# Designing a minibinder against a CIA30 domain protein

The target is an NADH:ubiquinone oxidoreductase intermediate-associated protein 30 (CIA30) domain-containing protein from Rhodobacterales, possibly just one domain of it.

Target sequence: MRFLNLLRLALVAALFCPTLSFAEGTMIEFPVSEPARWDYFSDQVMGGVSEGRVAFEMVDNQPVLRLTGRVSTANRGGFIQARTELDAPLSDTAQGIVLTVRGNAQPYYLHLRTKWTVLSWQLYQAKFETSETWREVRVPFEAFEPYGRLLRQSFKISDVRSIAIVAFGRDHDADLSVRAIGVY

The starting design is a helical minibinder of 91 residues: EEGAEEVLEELKEIEKEKEDEFRKIFSKAYGFGGGDPKDVYKVVKDYAKKEDTSEAIKKLLPRLKSSKDVIAKLILIQILAFLLQKAEDEE

Predicted structure:
């Protein structure tokens, strides 16, 4: 009887105590429920012809950011994106970007800009795959590669200034839904 | 003279002022997926290898500020941004 009661108290304390979440490390989240934090851009800023939008929807009682459109490489373009600016530098101990996403079985990209990406076309990018069902995707910072030959091969994590979710690089229809995005 | 953060802010101010002109040059020559021409990259990288980082920054920043040529400004910004990042890594 006493051993069962101690086990029940320990189990309840473990379930009630949020320290189990902290034992896995702290994730920084970029809220998909805050439209003012997300800027839509397309290659039209550079003379491209891609068309798209970002919508903020409720799906199964959860907020979702949805990037949709037609990506065209015409006029030397080829992207649509949703970008968020960071409020504060990331810890240099952060490992990567984690997303919970659903797409149209197309690949998509993350773009990072740093304090050193002075020109608007300079960035670091990494590709991720999607399916038509919700999946968690982890993209380590080591997977990002520079776009442009005058960037360092790697970047200091605390130098990151913005993160973008991007449909990129070919003619295709984009339909990407993001339920969660953050840093691990 | 000027610290690395001050120079970086000056580069960002010039880019903001000339952003449309820089985008026009980039779009006309390369497009988003094409990048800069091989010859420009080679010149910039070769210059960055040959010069002491601090001395190169001191020489090039006045040329950027005084240049009226938009293409030259674009090249100088790329060199200076590269050198500033290199200088921070050497600390």
């Amino acid at each position: 009887m006493r051993f069962l009661n101690l086990l029940r108290l320990a189990l309840v304390a473990a379930l009630f105590c949020p320290t189990l979440s902290f034992a896995e490390g702290t994730m920084i989240e970029f809220p998909v429920s805050e439209p003012a934090r997300w800027d839509y851009f397309s290659d039209q800023v550079m003379g491209g012809v891609s068309e798209g939008r970002v919508a903020f929807e409720m799906v199964d009682n959860q907020p979702v950011l949805r990037l949709t459109g037609r990506v065209s490489t015409a006029n030397r373009g080829g992207f649509i994106q949703a970008r968020t600016e960071l409020d504060a530098p990331l810890s240099d101990t952060a490992q990567g970007i984690v997303l919970t996403v659903r797409g149209n079985a197309q690949p998509y990209y993350l773009h990072l800009r740093t304090k050193w990406t002075v020109l608007s076309w300079q960035l670091y990018q990494a590709k991720f795959e999607t399916s038509e069902t919700w999946r968690e995707v982890r993209v380590p910072f080591e997977a990002f590669e520079p776009y442009g030959r005058l960037l360092r091969q790697s970047f200091k994590i605390s130098d990151v200034r913005s993160i973008a979710i991007v449909a990129f690089g070919r003619d295709h229809d984009a339909d990407l839904s993001v339920r969660a995005i953050g840093v691990y | 003279e000027e610290g690395a953060e001050e120079v970086l802010e000056e580069l960002k101010e010039i880019e903001k002022e000339k952003e449309d002109e820089f985008r026009k040059i980039f779009s006309k020559a390369y497009g988003f997926g094409g990048g800069d021409p091989k010859d420009v990259y080679k010149v910039v990288k070769d210059y960055a290898k040959k010069e002491d980082t601090s001395e190169a920054i001191k020489k090039l920043l006045p040329r950027l500020k005084s240049s009226k040529d938009v293409i030259a400004k674009l090249i100088l910004i790329q060199i200076l941004a590269f050198l500033l990042q290199k200088a921070e890594d050497e600390e």

The site lies mostly on the target's loops. One stretch, from Lys115 to Trp121, displays two tryptophans, a valine and a leucine. Another, from Arg149 to Lys156, mixes leucines with positive charges, and Val45 and Met46 sit in a nearby helix. The binder meets this surface mainly with helices 1 and 4, with some help from helix 2.

Every structure and outcome here is a computational prediction, untested in the lab. Each round makes its substitutions in the best design so far and is judged against it.

Round 1. R23Q and G31E, both in helix 1, are predicted to diminish binding sharply, and neither is kept. Binder Arg23 had rested against target Val45 and hydrogen-bonded to Ser120, while Gly31 only grazed target Arg76. The variant cannot be placed reliably on the target. Losing arginine's reach or crowding the glycine's spot could be responsible.

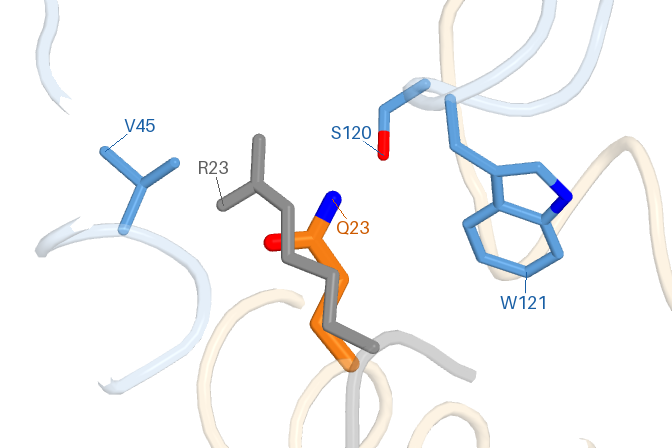
R23Q is superimposed on the earlier pose near target Val45, Ser120 and Trp121, with the old side chain gray, the new one orange and target residues blue. The close-ups each come from a single predicted structure, whose polar contacts are dashed; the text goes by what most predictions agree on, which may be fewer bonds.

Round 2. L11P and F32L, again in helix 1, bring a large predicted loss and are dropped. The binding pose becomes uncertain. Binder Phe32 had nestled against target Met46, Phe79 and Phe168, with backbone hydrogen bonds to Arg76 and Tyr147, and leucine may fill that space poorly. Leu11 hardly reached target Val118, but a proline there could disrupt the helix.

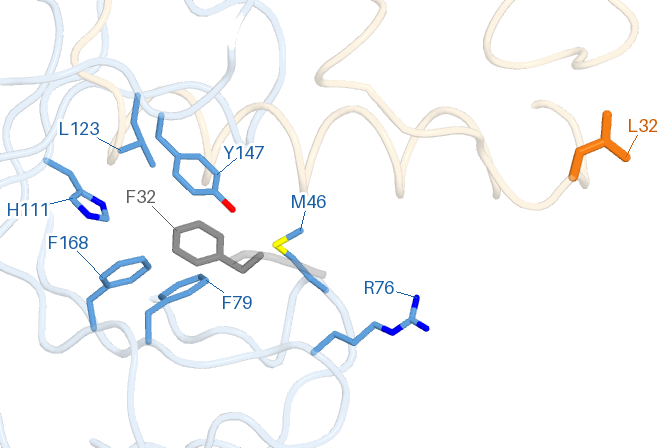
F32L is superimposed on the earlier pose among target Met46, Arg76, Phe79, Tyr147 and Phe168.

Round 3. With K12A in helix 1 and A81L in helix 4, the design ranks far worse and is set aside. Binder Lys12 had only skimmed target Lys115 and Val118, and Ala81 had skimmed Trp116 and Val118. Such light contacts do not explain why no reliable pose emerges, though leucine may need more room than position 81 offers.

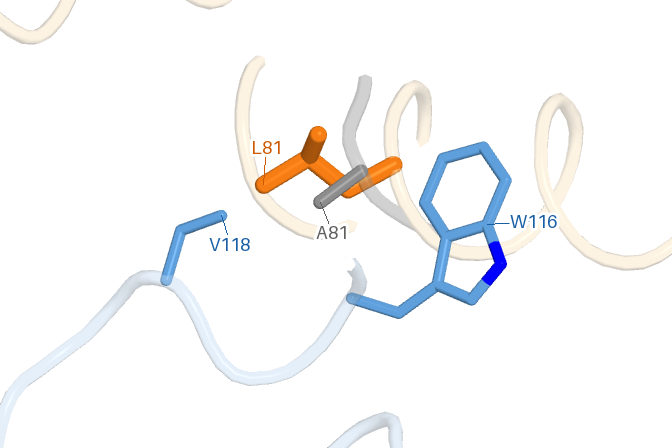
A81L is shown beside target Trp116 and Val118.

Round 4. F22W and G31A in helix 1, with K45Q in helix 2, are predicted to be very damaging and are discarded. No dependable complex is found. Binder Phe22 had leaned on target Trp121, where a larger ring might not fit. Gly31 and Lys45 had only marginal contact with target Arg76 and Leu150, respectively.

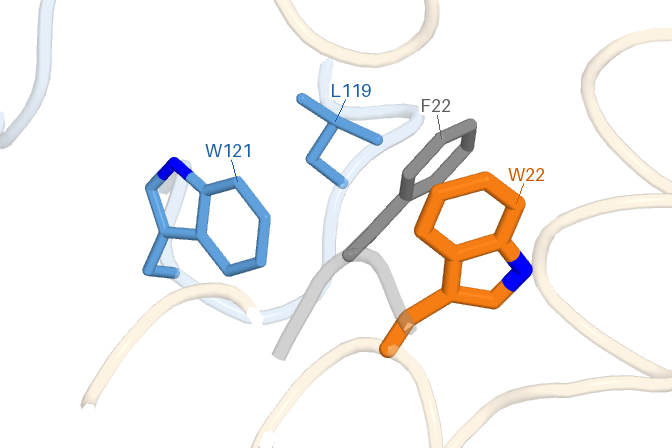
F22W is shown with target Leu119 and Trp121.

Round 5. G34V in the loop after helix 1, K45F in helix 2 and E88Y in helix 4 make predicted affinity fall steeply, so the starting design stands. Binder Phe45 now meets target Leu150, but Val44 leaves it. Val34 lacks the glycine's backbone hydrogen bond to target Tyr147, although binder Tyr30 picks up a bond to that residue. Tyr88 keeps target Trp116 while giving up the salt bridge to Lys115. The added hydrophobic contact apparently cannot repay these losses.

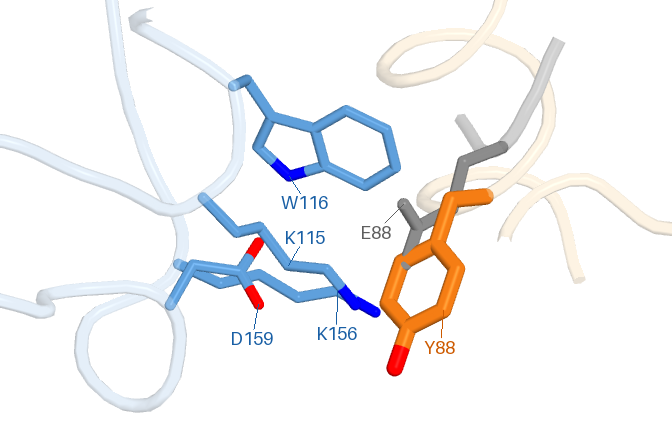
E88Y is shown among target Lys115, Trp116, Lys156 and Asp159.

Round 6. L8F and F22L in helix 1, plus L74E in helix 4, rank much worse and are not retained. The model cannot settle on a pose. Binder Leu8 had lain against target Lys115 and Trp116, Phe22 against Trp121, and Leu74 against Leu119 and Trp121. Putting a charged glutamate into that oily patch is a plausible cause, though all three changes disturb existing packing.

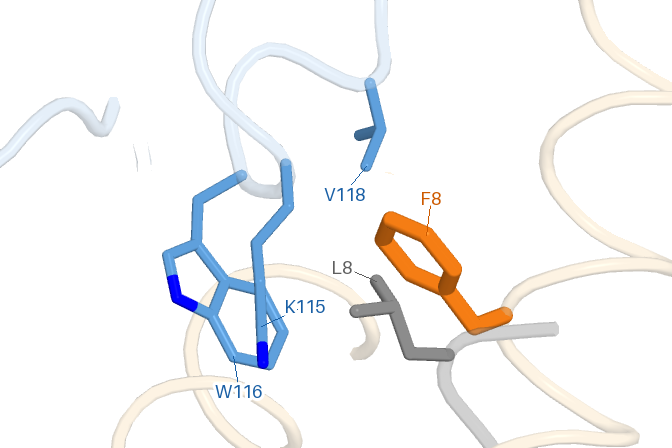
L8F is shown near target Lys115, Trp116 and Val118.

Round 7. E15I and R23L in helix 1, with Q85R in helix 4, give a heavy predicted loss and are rejected. The binder's placement is again unresolved. Its Glu15 had touched target Val118 and Leu119, and its Gln85 had touched Trp116 and Arg152. Arginine at 85 may repel that target arginine, while leucine at 23 cannot supply the old side-chain hydrogen bond to target Ser120.

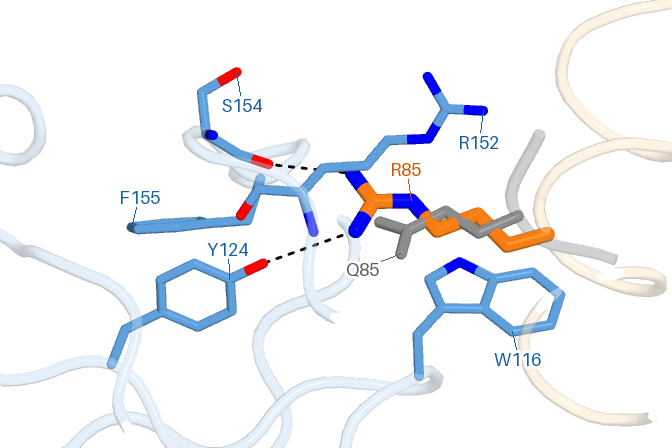
Q85R is shown with target Trp116, Arg152 and Ser154.

Round 8. E15N and F26Y in helix 1, with P37F in the following loop, are predicted to boost binding, and all are carried forward. Binder Asn15 keeps the contacts with target Val118 and Leu119 and adds a hydrogen bond to the Val118 backbone. A short amide plausibly suits this exposed loop edge. Tyr26 preserves the packing on target Met46 and Trp121, and position 37 has no lasting contact before or after. Elsewhere, binder Leu11, Lys45 and Phe82 gain contacts with target Val118, Leu150 and Leu151, respectively.

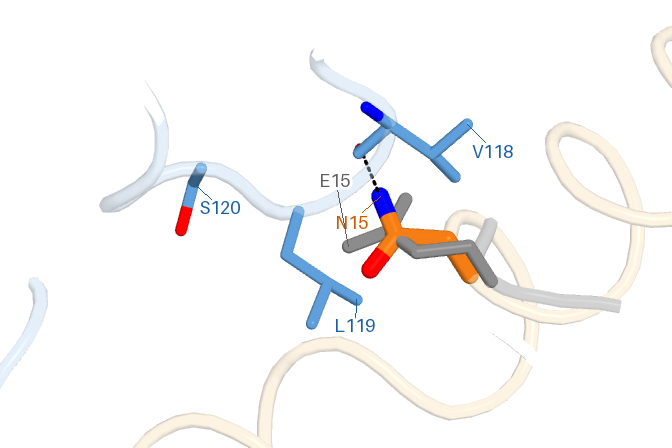
E15N is shown alongside target Val118, Leu119 and Ser120.

Round 9. R23K in helix 1 and L74I in helix 4 rank better, and this becomes the best design so far. Binder Lys23 lies against target Met46 instead of Val45. Its predecessor's hydrogen bond to target Ser120 is gone, but binder Glu19 takes over that role. Ile74 keeps target Trp121 while releasing Leu119, and binder Lys12 settles onto Val118. The benefit may come from this rearrangement as a whole.

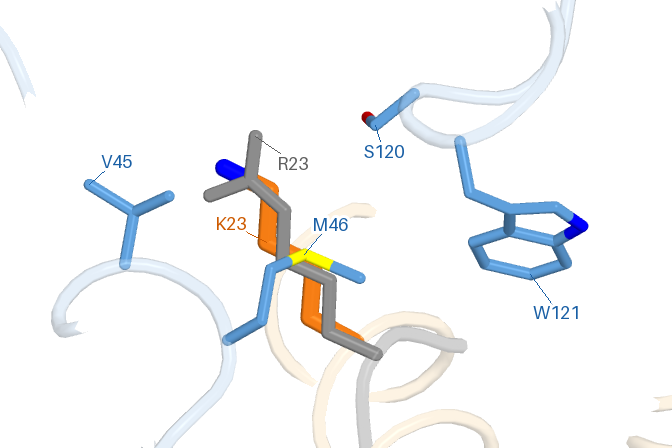
R23K is shown near target Val45, Met46, Ser120 and Trp121.

Round 10. V7I in helix 1, with F82Y and E88D in helix 4, is predicted to be advantageous, and the set is kept. Position 7 stays away from the target. Binder Tyr82 covers target Leu150, Leu151 and Arg152 as phenylalanine did. Glu88 had by now formed salt bridges with target Lys115 and Lys156; the shorter Asp88 keeps only the latter, still touches Trp116 and remains near the like-charged Asp159. Binder Phe32 gains packing on target Arg76, but the contacts offer no clear reason for the improvement.

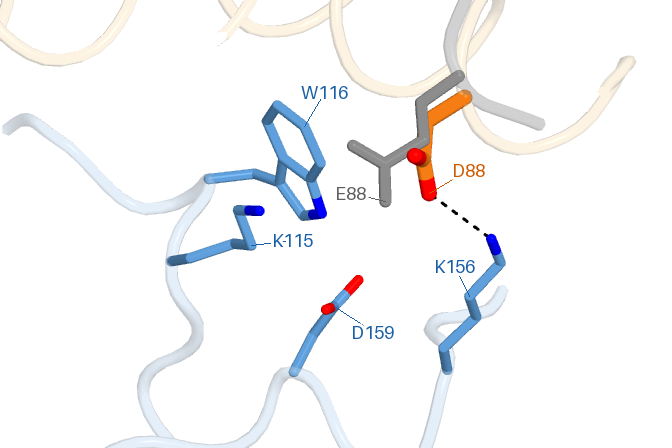
E88D is shown among target Lys115, Trp116, Lys156 and Asp159.

Round 11. Q78Y, Y82F and Q85M, all in helix 4, send predicted affinity far down and are not adopted. Binder Tyr78 keeps target Leu119 and Leu150 and adds packing and a hydrogen bond with Trp121. However, Phe82 retains only Leu150, and Met85 loses glutamine's hydrogen bond to the target Ser154 backbone while gaining a backbone bond to Arg152. Binder Tyr26 also leaves target Met46, and Asp88 loses Lys156. The bulkier residue at 78 may shift the whole binder.

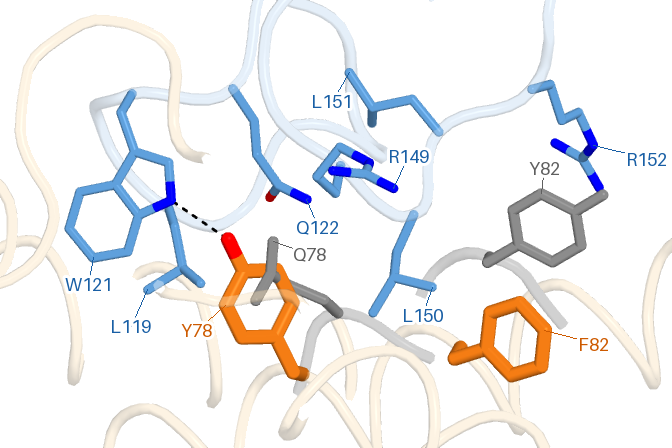
Q78Y and Y82F are shown with target Leu119, Trp121, Leu150, Leu151 and Arg152.

Round 12. Y26L in helix 1 and Q78Y in helix 4 are predicted to diminish binding greatly, so both are dropped. Binder Tyr78 again bonds to target Trp121, while Leu26 keeps Trp121 but no longer reaches Met46. Some contacts appear elsewhere, yet binder Asn15 and Ile77 stop packing on target Val118, and Tyr82 leaves Leu151. Both Tyr78 variants lose the contact between position 26 and Met46, which casts suspicion on the large ring without isolating its effect.

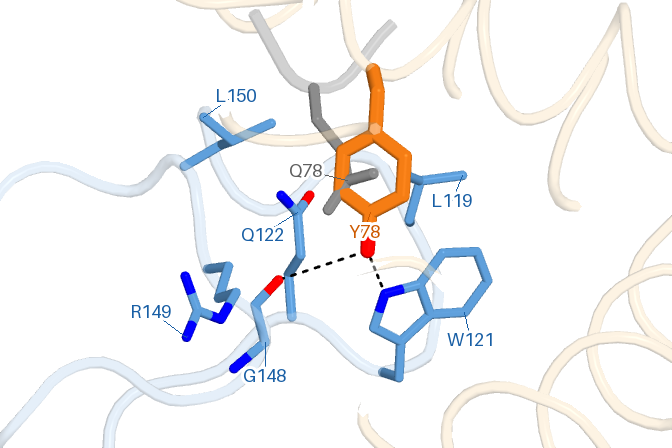
Q78Y is shown near target Leu119, Trp121 and Leu150.

Round 13. E5D in helix 1 and L84Y in helix 4 rank worse and are left behind. Binder Asp5 maintains the salt bridge to target Lys115, and Tyr84 stays on Trp116 as leucine did. Binder Lys12 slips off target Val118, but otherwise the contacts say little about the decline.

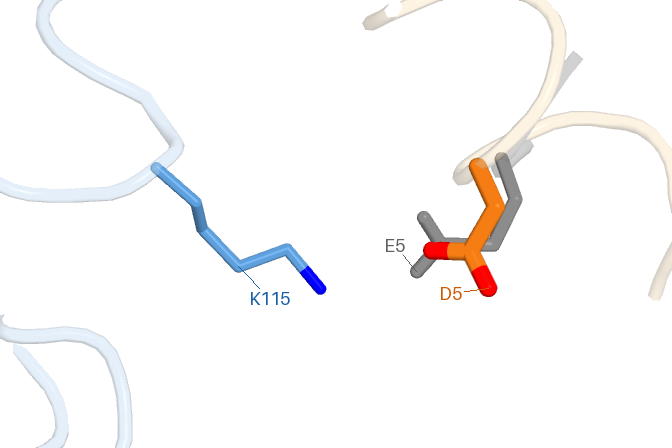
E5D is shown beside target Lys115.

Round 14. F22L in helix 1 and Y41A in helix 2 produce a large predicted loss and are discarded. Binder Phe22 had covered target Leu119 and Trp121, whereas leucine just brushes Leu119. Ala41 keeps target Leu150 but loses Arg149. Contacts with target Val118, Met46 and Arg76 also lapse, suggesting that one or both rings help seat the wider interface.

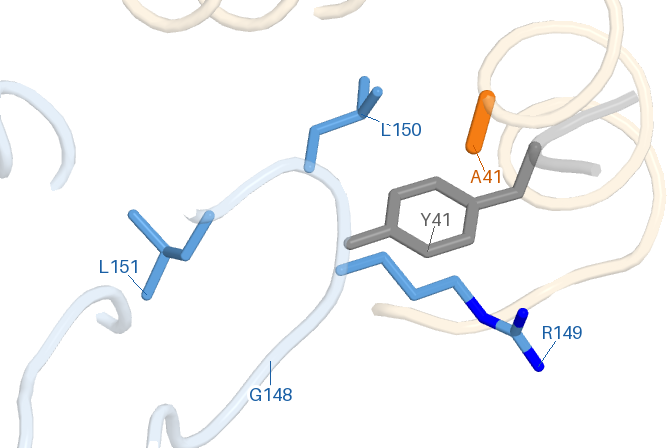
Y41A is shown with target Arg149, Leu150 and Leu151.

Round 15. I79V, K86P and D89N, all in helix 4, are predicted to be damaging and are not kept. Binder Val79 gains a firmer contact with target Leu150, and Pro86 swaps lysine's packing on Arg152 for a backbone hydrogen bond. But neutral Asn89 forfeits the salt bridge to Arg152. Binder Gln85 loses target Ser154, and Asp88 loses Trp116 and Lys156, perhaps because proline distorts the end of the helix.

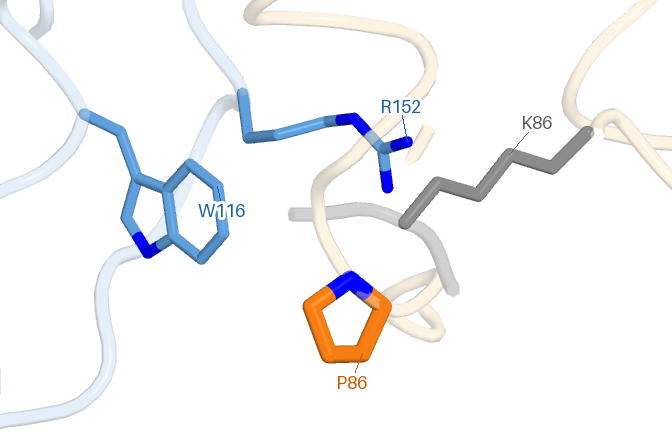
K86P is shown near target Trp116 and Arg152.

Round 16. K12D in helix 1, with K86D and D88Q in helix 4, ranks far worse and is rejected. No trustworthy pose remains. Binder Lys12 and Lys86 had rested on target Val118 and Arg152, respectively, and short aspartates may be unable to replace that packing. Glutamine at 88 also removes the charge that paired with target Lys156.

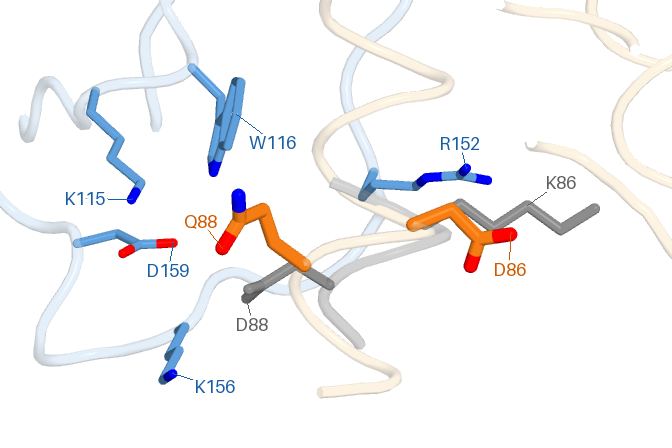
D88Q and K86D are shown among target Trp116, Arg152, Lys156 and Asp159.

Round 17. Y41A in helix 2, with Q85M and K86R in helix 4, is predicted to diminish binding severely, and none is retained. Binder Ala41 loses target Leu150 and scarcely reaches Arg149. Met85 stays on target Trp116 and Arg152, but its side chain cannot replace the hydrogen bond to Ser154. Arg86 comes away from the target, and binder Tyr82 loses Leu151 and Arg152. The hold on this loop appears to loosen broadly.

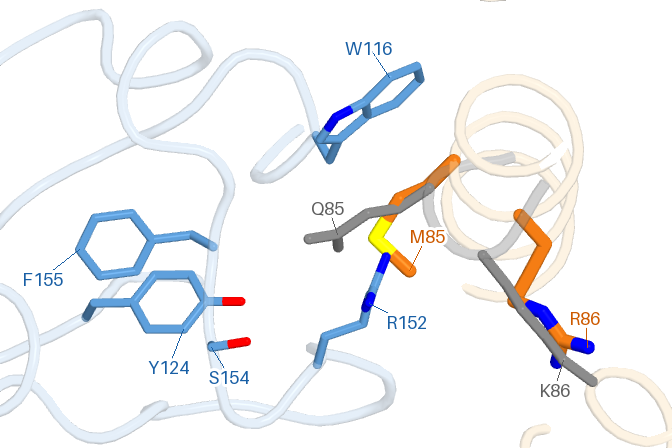
Q85M and K86R are shown with target Trp116, Arg152 and Ser154.

The best design overall comes from round 10 and carries E15N, F26Y, P37F, R23K, L74I, V7I, F82Y and E88D. It ranks far better than the start, and its interface is predicted with confidence.

Final sequence: EEGAEEILEELKEINKEKEDEFKKIYSKAYGFGGGDFKDVYKVVKDYAKKEDTSEAIKKLLPRLKSSKDVIAKIILIQILAYLLQKADDEE

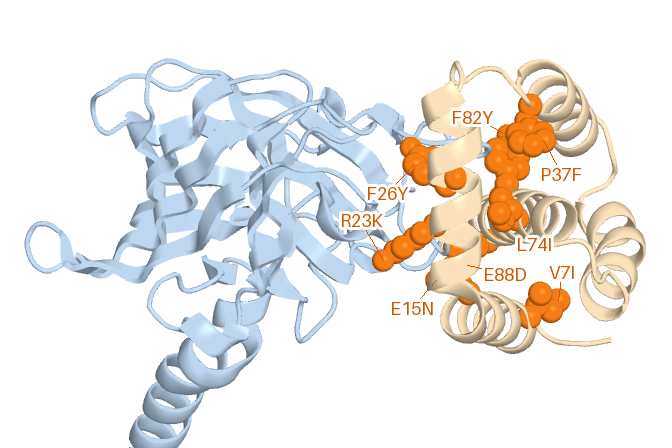
The final complex has the target in pale blue, the binder in pale orange and the side chains that differ from the start as orange spheres.

What does this target want from a binder? Since substitutions always came in groups, the lessons for single positions are inferences. The predictions favor hydrophobic cover for target Leu119, Trp121 and Met46, supplied by binder Phe22, Tyr26, Ile74, Ile77 and the long stem of Lys23, with Phe32 beside target Arg76. They also favor aromatic rings at binder positions 41 and 82 around target Leu150, and leucines at 8 and 84 against target Trp116.

Among the polar positions, they favor asparagine at 15 and glutamine at 85 to bond with the backbone of target Val118 and Ser154, and glutamate at 19 for Ser120. Acidic side chains at binder positions 5, 88 and 89 complement target Lys115, Lys156 and Arg152. The changes to avoid, judging by the predictions, are shrinking the interface aromatics, placing a charge at 74, enlarging 78 or 81, replacing the glycines at 31 and 34, putting proline into the contact helices and neutralizing the acids at the end of helix 4.